Student: What surface does the binder cover on this bacterial CheW-like domain-containing protein?

Tutor: It lies across exposed strands, their neighboring loops and a helical stretch near the C-terminus. All structures and binding effects here are computed, not measured.

Student: The target sequence is MEEREGRTEEKISQVVCFMFADEQYAVDITSVKEVIHARKITPVPQMPDFTLGVINIRGNIIPVFDLRKKFGLEEKAFDNETKMIVVDVDEAQICFVVDEILDNVKIPASSVAPAPSVKMRIKRECIKGIGKLEDRMIIILDLRRLNESILEDIKALSFKE

The starting minibinder is SKKLRQFQTESYFLYMLFHNPDDDFFNEDFDDEDFENFKKKVKRLLRKLKKFLKEVKEDSKDIRRLRRLYKKLLKRAKKVFKKRKKQ

Predicted starting complex, target first:
Amino acid sequence: MEEREGRTEEKISQVVCFMFADEQYAVDITSVKEVIHARKITPVPQMPDFTLGVINIRGNIIPVFDLRKKFGLEEKAFDNETKMIVVDVDEAQICFVVDEILDNVKIPASSVAPAPSVKMRIKRECIKGIGKLEDRMIIILDLRRLNESILEDIKALSFKE
Amino acid sequence: SKKLRQFQTESYFLYMLFHNPDDDFFNEDFDDEDFENFKKKVKRLLRKLKKFLKEVKEDSKDIRRLRRLYKKLLKRAKKVFKKRKKQ
């Protein structure tokens, strides 16, 4: 009879932290392709209001989304702290605007709690978990679920007739 | 299906981008190398989409709409690429 091997709780996720609407959010660092200063965004017509348009990075056309608009959060005008984060999701690249980039943080799995079912400002299924680290509460986004939510909204608009 | 949604979104984005009557984006934001890279990526997407539509077995509203969008996108892309050559 084999003894059951314990599973370690020391698995660590490294995330890039940033600000929306005075709250800390993060995404897995392995999904981040680059971070750039806010630049001119070329609008694309007949898209949901959270779709700001596209940017060109060396011939790559990358859609740009404003998650504050998508989730009805407080908006801040673009300033010197405003950044754009380009991420890989499901072999596509998307970009979203953040109010400020903070830091890279290592979060042990034991420090991640599930998102509560109530009182979240962001759709619960778009949250991978809540990182609790020292004095910080960091909302870790599920990029795959977030992208699926974005595509569903775009699909719904495309077929409204 | 995840693949269908991805094709729908990418194709819709490109079609709406090409529908913009203001061509400054394609003239001001792209040097020749960047435009050639963009053109290659659009052609790759169109090739993948054609293959997907040829192999898909279902005949849903979404698939029929994607076929129509494919044909519109192909036509619009040719216009954009042709206009750039003349300039």

What does L17R+F38V do to this binder?

Tutor: Predicted binding is much weaker. Originally, L17 in helix 1 touches target V54, and F38 in helix 3 touches target I61. Afterward, no reliable pose emerges. Adding charge and removing bulk probably suit this greasy patch poorly. The start remains the incumbent, our best design so far.

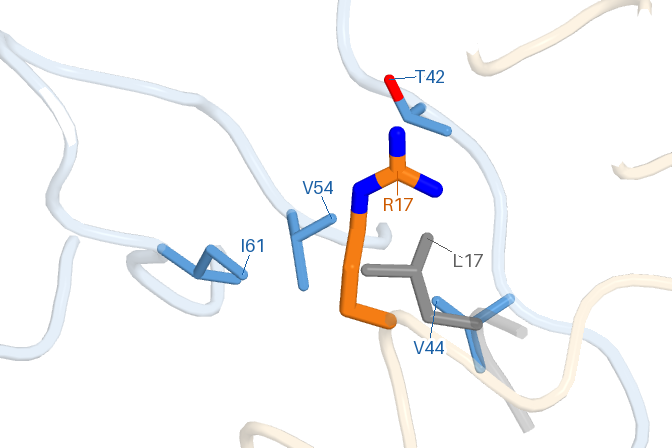
L17R near target V54 and I61, with the old side chain gray, the new one orange and target residues blue. Only one of the repeated predictions is pictured each time, with dashes for its possible hydrogen bonds; the description keeps to bonds found in a majority of the models.

Student: What about R5N+T9Y+F13V, in helix 1?

Tutor: Computed binding is essentially unchanged, so the incumbent stays. Valine keeps only target P63 from F13's broad hydrophobic footprint. However, Y9 reaches target F65, I150 and L151, and N5 settles against L151, perhaps compensating.

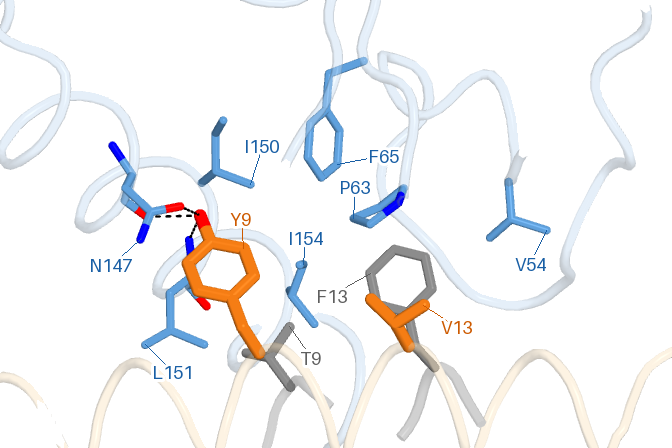
T9Y and F13V near target P63, F65, I150 and L151.

Student: And H19K+D22P+K41R?

Tutor: Predicted binding is much stronger, making this the incumbent. K19 grazes target L157 and loop residue P22 meets target T42, where neither predecessor had a steady contact. In helix 3, R41 rests against target N60, replacing lysine's hydrogen bond. Binder K2 and R5 also gain target D90. No single swap can take the credit.

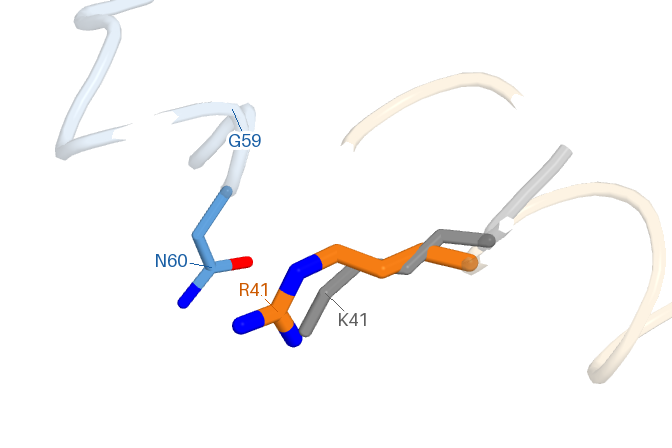
K41R beside target G59 and N60.

Student: How does R5Q+Y15H+K72R fare?

Tutor: Computed binding goes down, and the swaps are dropped. Q5 touches target L151 instead of forming arginine's salt bridge with target D90, a plausible cost. Y15's faint contact with target S158 disappears, while position 72 has no steady contact either way.

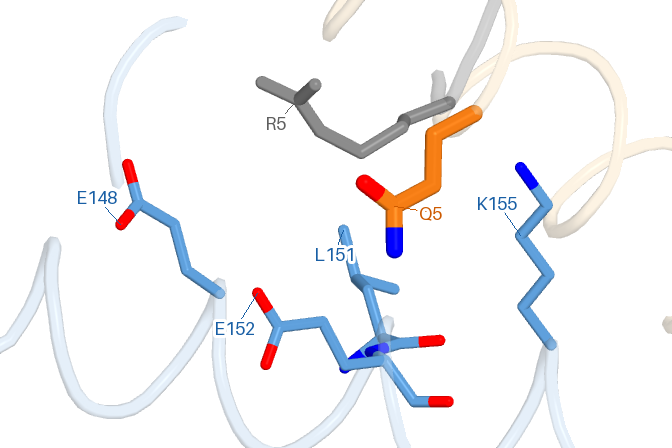
R5Q near target E148 and L151, with the old binder overlaid on the new pose.

Student: What comes of N37R+K39E, in helix 3?

Tutor: The pair is predicted to boost binding and joins the incumbent. The contacts don't readily explain why. N37 hydrogen-bonds to the backbone of target R58, whereas R37 only brushes R58 and G59. Position 39 stays off the interface, though binder K72 gains target F159.

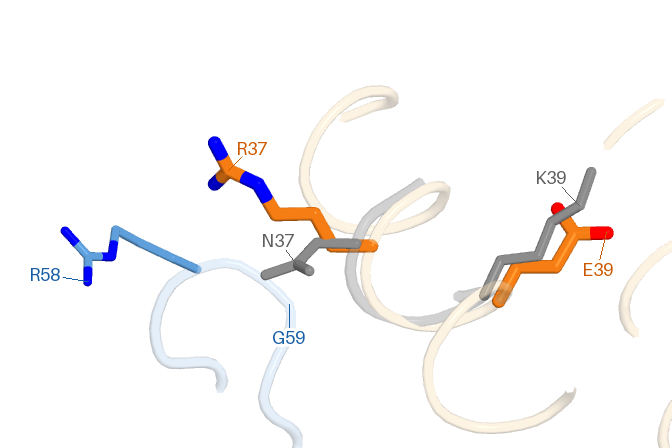
N37R and K39E, shown with target R58 and G59.

Student: And Q8W+R41T?

Tutor: It is predicted to bind far more weakly, so the incumbent holds. Position 8 leaves target L151 for K155, S158 and F159, but T41 loses target N60. The binder shifts, separating its K2 and R5 from target E91 and D90. Tryptophan's new contacts apparently cannot offset these losses.

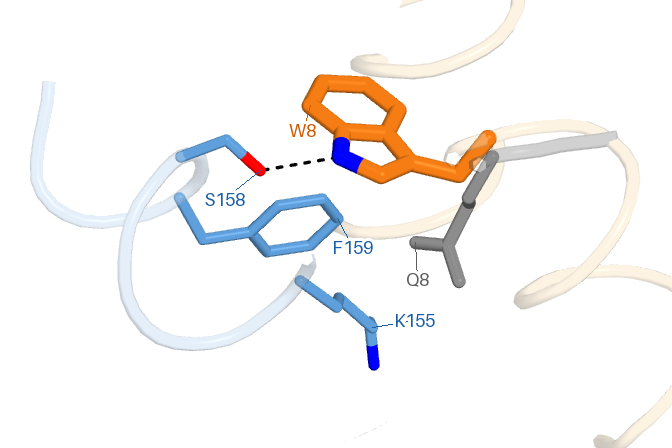
Q8W beside target K155, S158 and F159, with the old binder overlaid on the new pose.

Student: What happens with Q6R+F30Y+R41E?

Tutor: Computed binding falls sharply, and nothing carries forward. In the incumbent, Q6 touches target E91, loop residue F30 covers target N56 and I61, and R41 meets target N60. The variant has no dependable pose. The added hydroxyl or the charge reversal could be responsible.

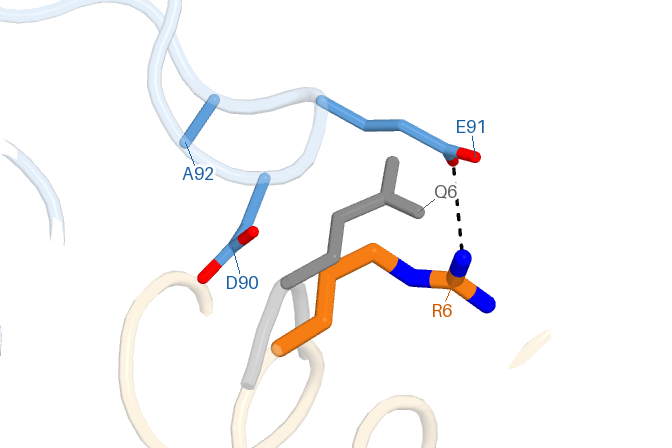
Q6R near target D90, E91 and A92.

Student: How about R5N+R41Q?

Tutor: This is predicted to destabilize the complex greatly, and is set aside. N5 hydrogen-bonds to target K155 instead of pairing with D90, Q41 only skims target N60, and the pose moves. R5N appeared in an earlier neutral design, but R5 had no salt bridge to lose then.

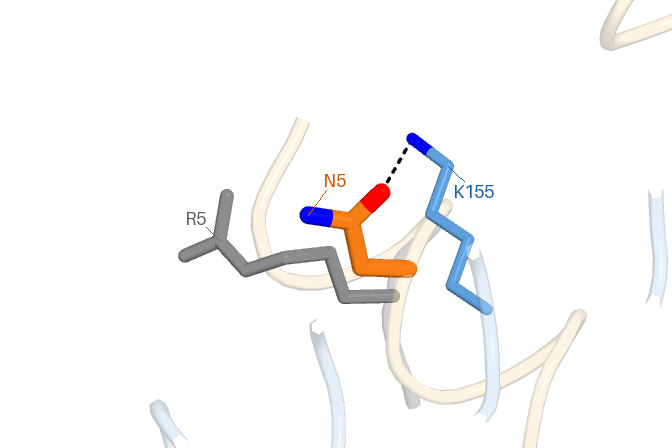
R5N beside target K155, with the old binder overlaid on the new pose.

Student: What does D29L+F30M do?

Tutor: Computed binding goes up, giving a new incumbent. In helix 2, D29's salt bridge with target K40 gives way to leucine lying against target V54, N56 and I61, with a backbone hydrogen bond to N56. M30 keeps phenylalanine's partners, target N56 and I61. Covering nonpolar surface plausibly outweighs an exposed charge pair, though the swaps aren't separated.

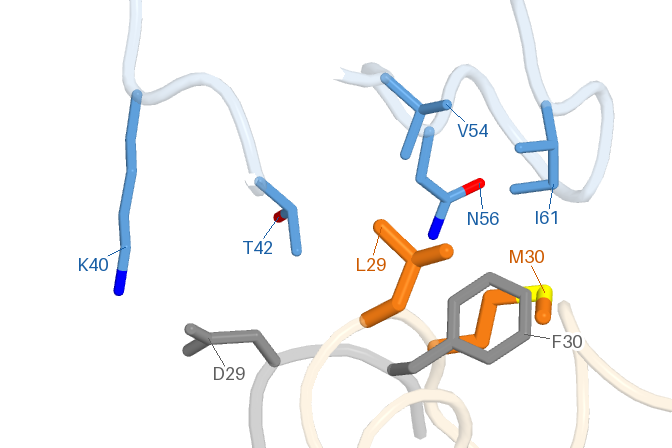
D29L and F30M near target K40, V54, N56 and I61.

Student: And L29I+F38L?

Tutor: Predicted binding is far weaker, so both are discarded. I29 holds none of leucine's contacts. L38 scarcely reaches target I61, where phenylalanine covers both G59 and I61. All these side chains are hydrophobic, suggesting that shape and reach matter too.

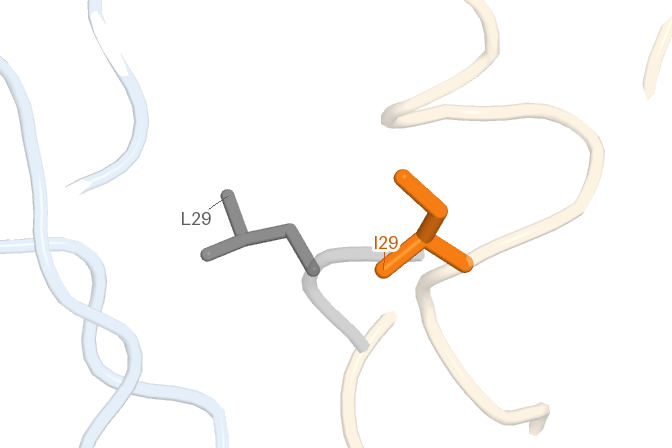
L29I, with the old binder overlaid on the new pose and no target residue close enough to draw.

Student: What follows from K2R+D34L?

Tutor: They are predicted to diminish binding greatly, leaving the incumbent in place. R2 still touches target D90 but lacks lysine's salt bridge to E91. In helix 3, L34 stays against target R58 and G59 but cannot make aspartate's hydrogen bond to target N56. Either polar link may matter.

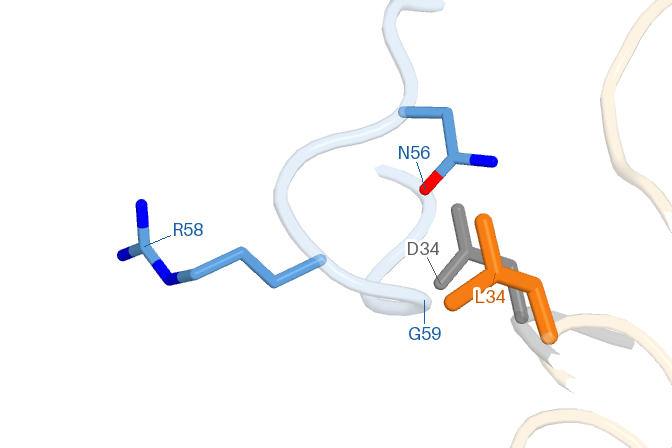
D34L near target N56, R58 and G59.

Student: How do the loop swaps N20Y+M30H fare?

Tutor: Computed binding drops steeply, and neither is kept. Y20 lies against target P45 and Q46, but the backbone hydrogen bond to Q46 is gone. H30 loses target N56 and I61, and the binder shifts. Histidine may be too polar for that spot.

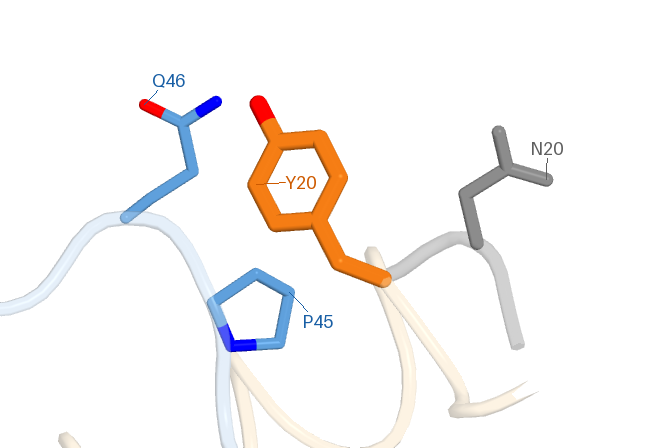
N20Y beside target P45 and Q46, with the old binder overlaid on the new pose.

Student: And Y12I+F13A+R41E?

Tutor: Predicted binding is much weaker, so the incumbent stands. Y12 normally spans target L151, K155, S158 and F159, while F13 covers target M47, V54, I61 and P63. With both rings removed and N60's binder partner R41 reversed in charge, no convincing pose remains. The lost bulk probably contributes.

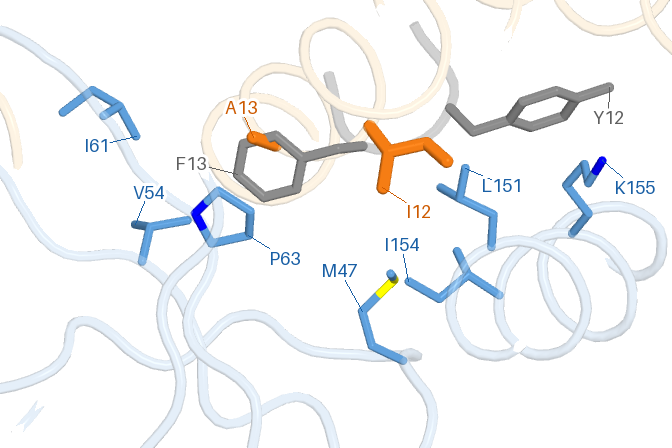
Y12I and F13A near target M47, V54, I61, P63, L151 and K155.

Student: What about T9E+M30V?

Tutor: This design is predicted to bind far more weakly and is dropped. E9 touches target L151, giving up threonine's contact with target A92 and hydrogen bond to N147. V30 loses target I61 and hardly meets N56, perhaps because valine is too short.

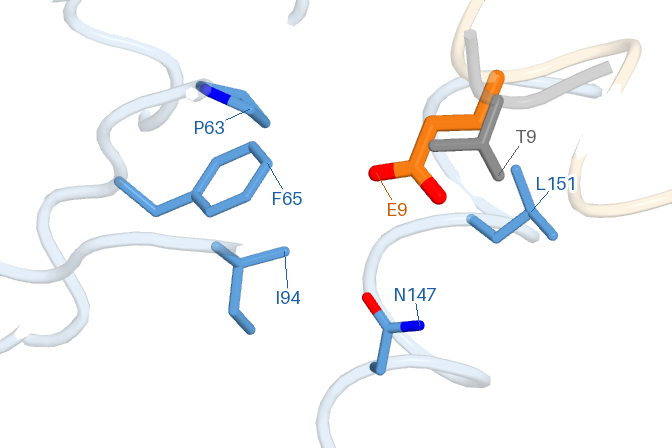
T9E near target N147 and L151, with the old binder overlaid on the new pose.

Student: And K2R+Q6R?

Tutor: Computed binding holds about level, so the incumbent stays. R2 forms a salt bridge with target D90, and R6, already touching target E91 as glutamine, takes over K2's bridge to it. This casts suspicion on D34L in the earlier pair, although R6 may be compensating here.

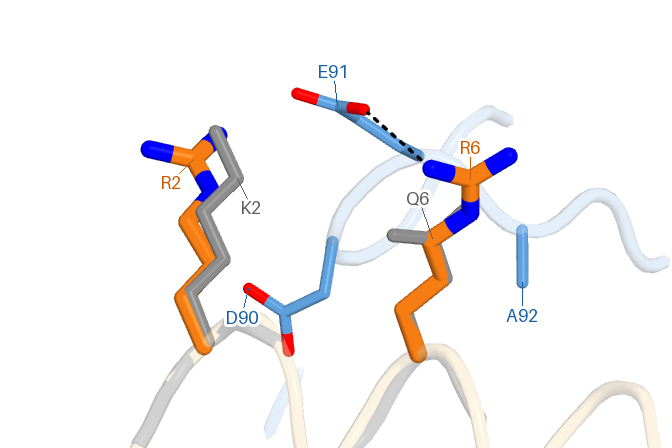
Q6R and K2R beside target D90, E91 and A92.

Student: Which design is best overall?

Tutor: The one carrying H19K+D22P+K41R, N37R+K39E and D29L+F30M. Its predicted binding is much stronger than the start's, with a confidently modelled interface.

Its sequence is SKKLRQFQTESYFLYMLFKNPPDDFFNELMDDEDFERFEKRVKRLLRKLKKFLKEVKEDSKDIRRLRRLYKKLLKRAKKVFKKRKKQ

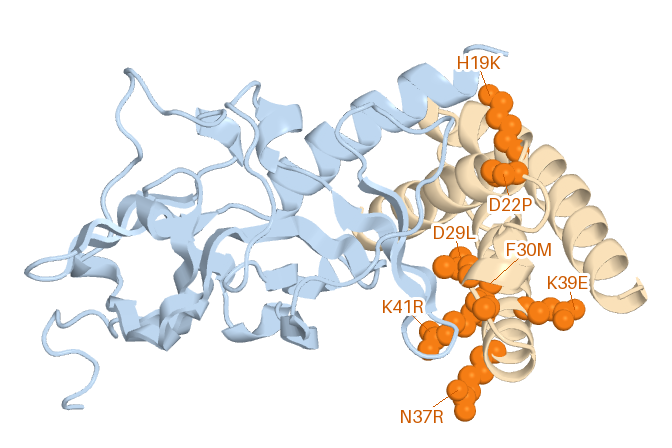
The final complex, with the target pale blue, the binder pale orange and side chains that differ from the start as orange spheres.

Student: So what does this target want?

Tutor: The predictions favor well-fitted hydrophobic side chains over target V54, I61 and P63, supplied by binder F13, L29, M30 and F38, with binder Y12 against the target's C-terminal helix. Around that core, they favor positive charges at binder 2 and 5 facing target D90 and E91, hydrogen bonds from binder T9 and D34 to target N147 and N56, and arginine at binder 41 beside target N60.

They disfavor designs with charge at binder 9 or 17, isoleucine at 29, short or polar residues at 30, smaller ones at 38, or threonine, glutamine or glutamate at 41. Since every swap comes with others, these individual preferences remain inferences.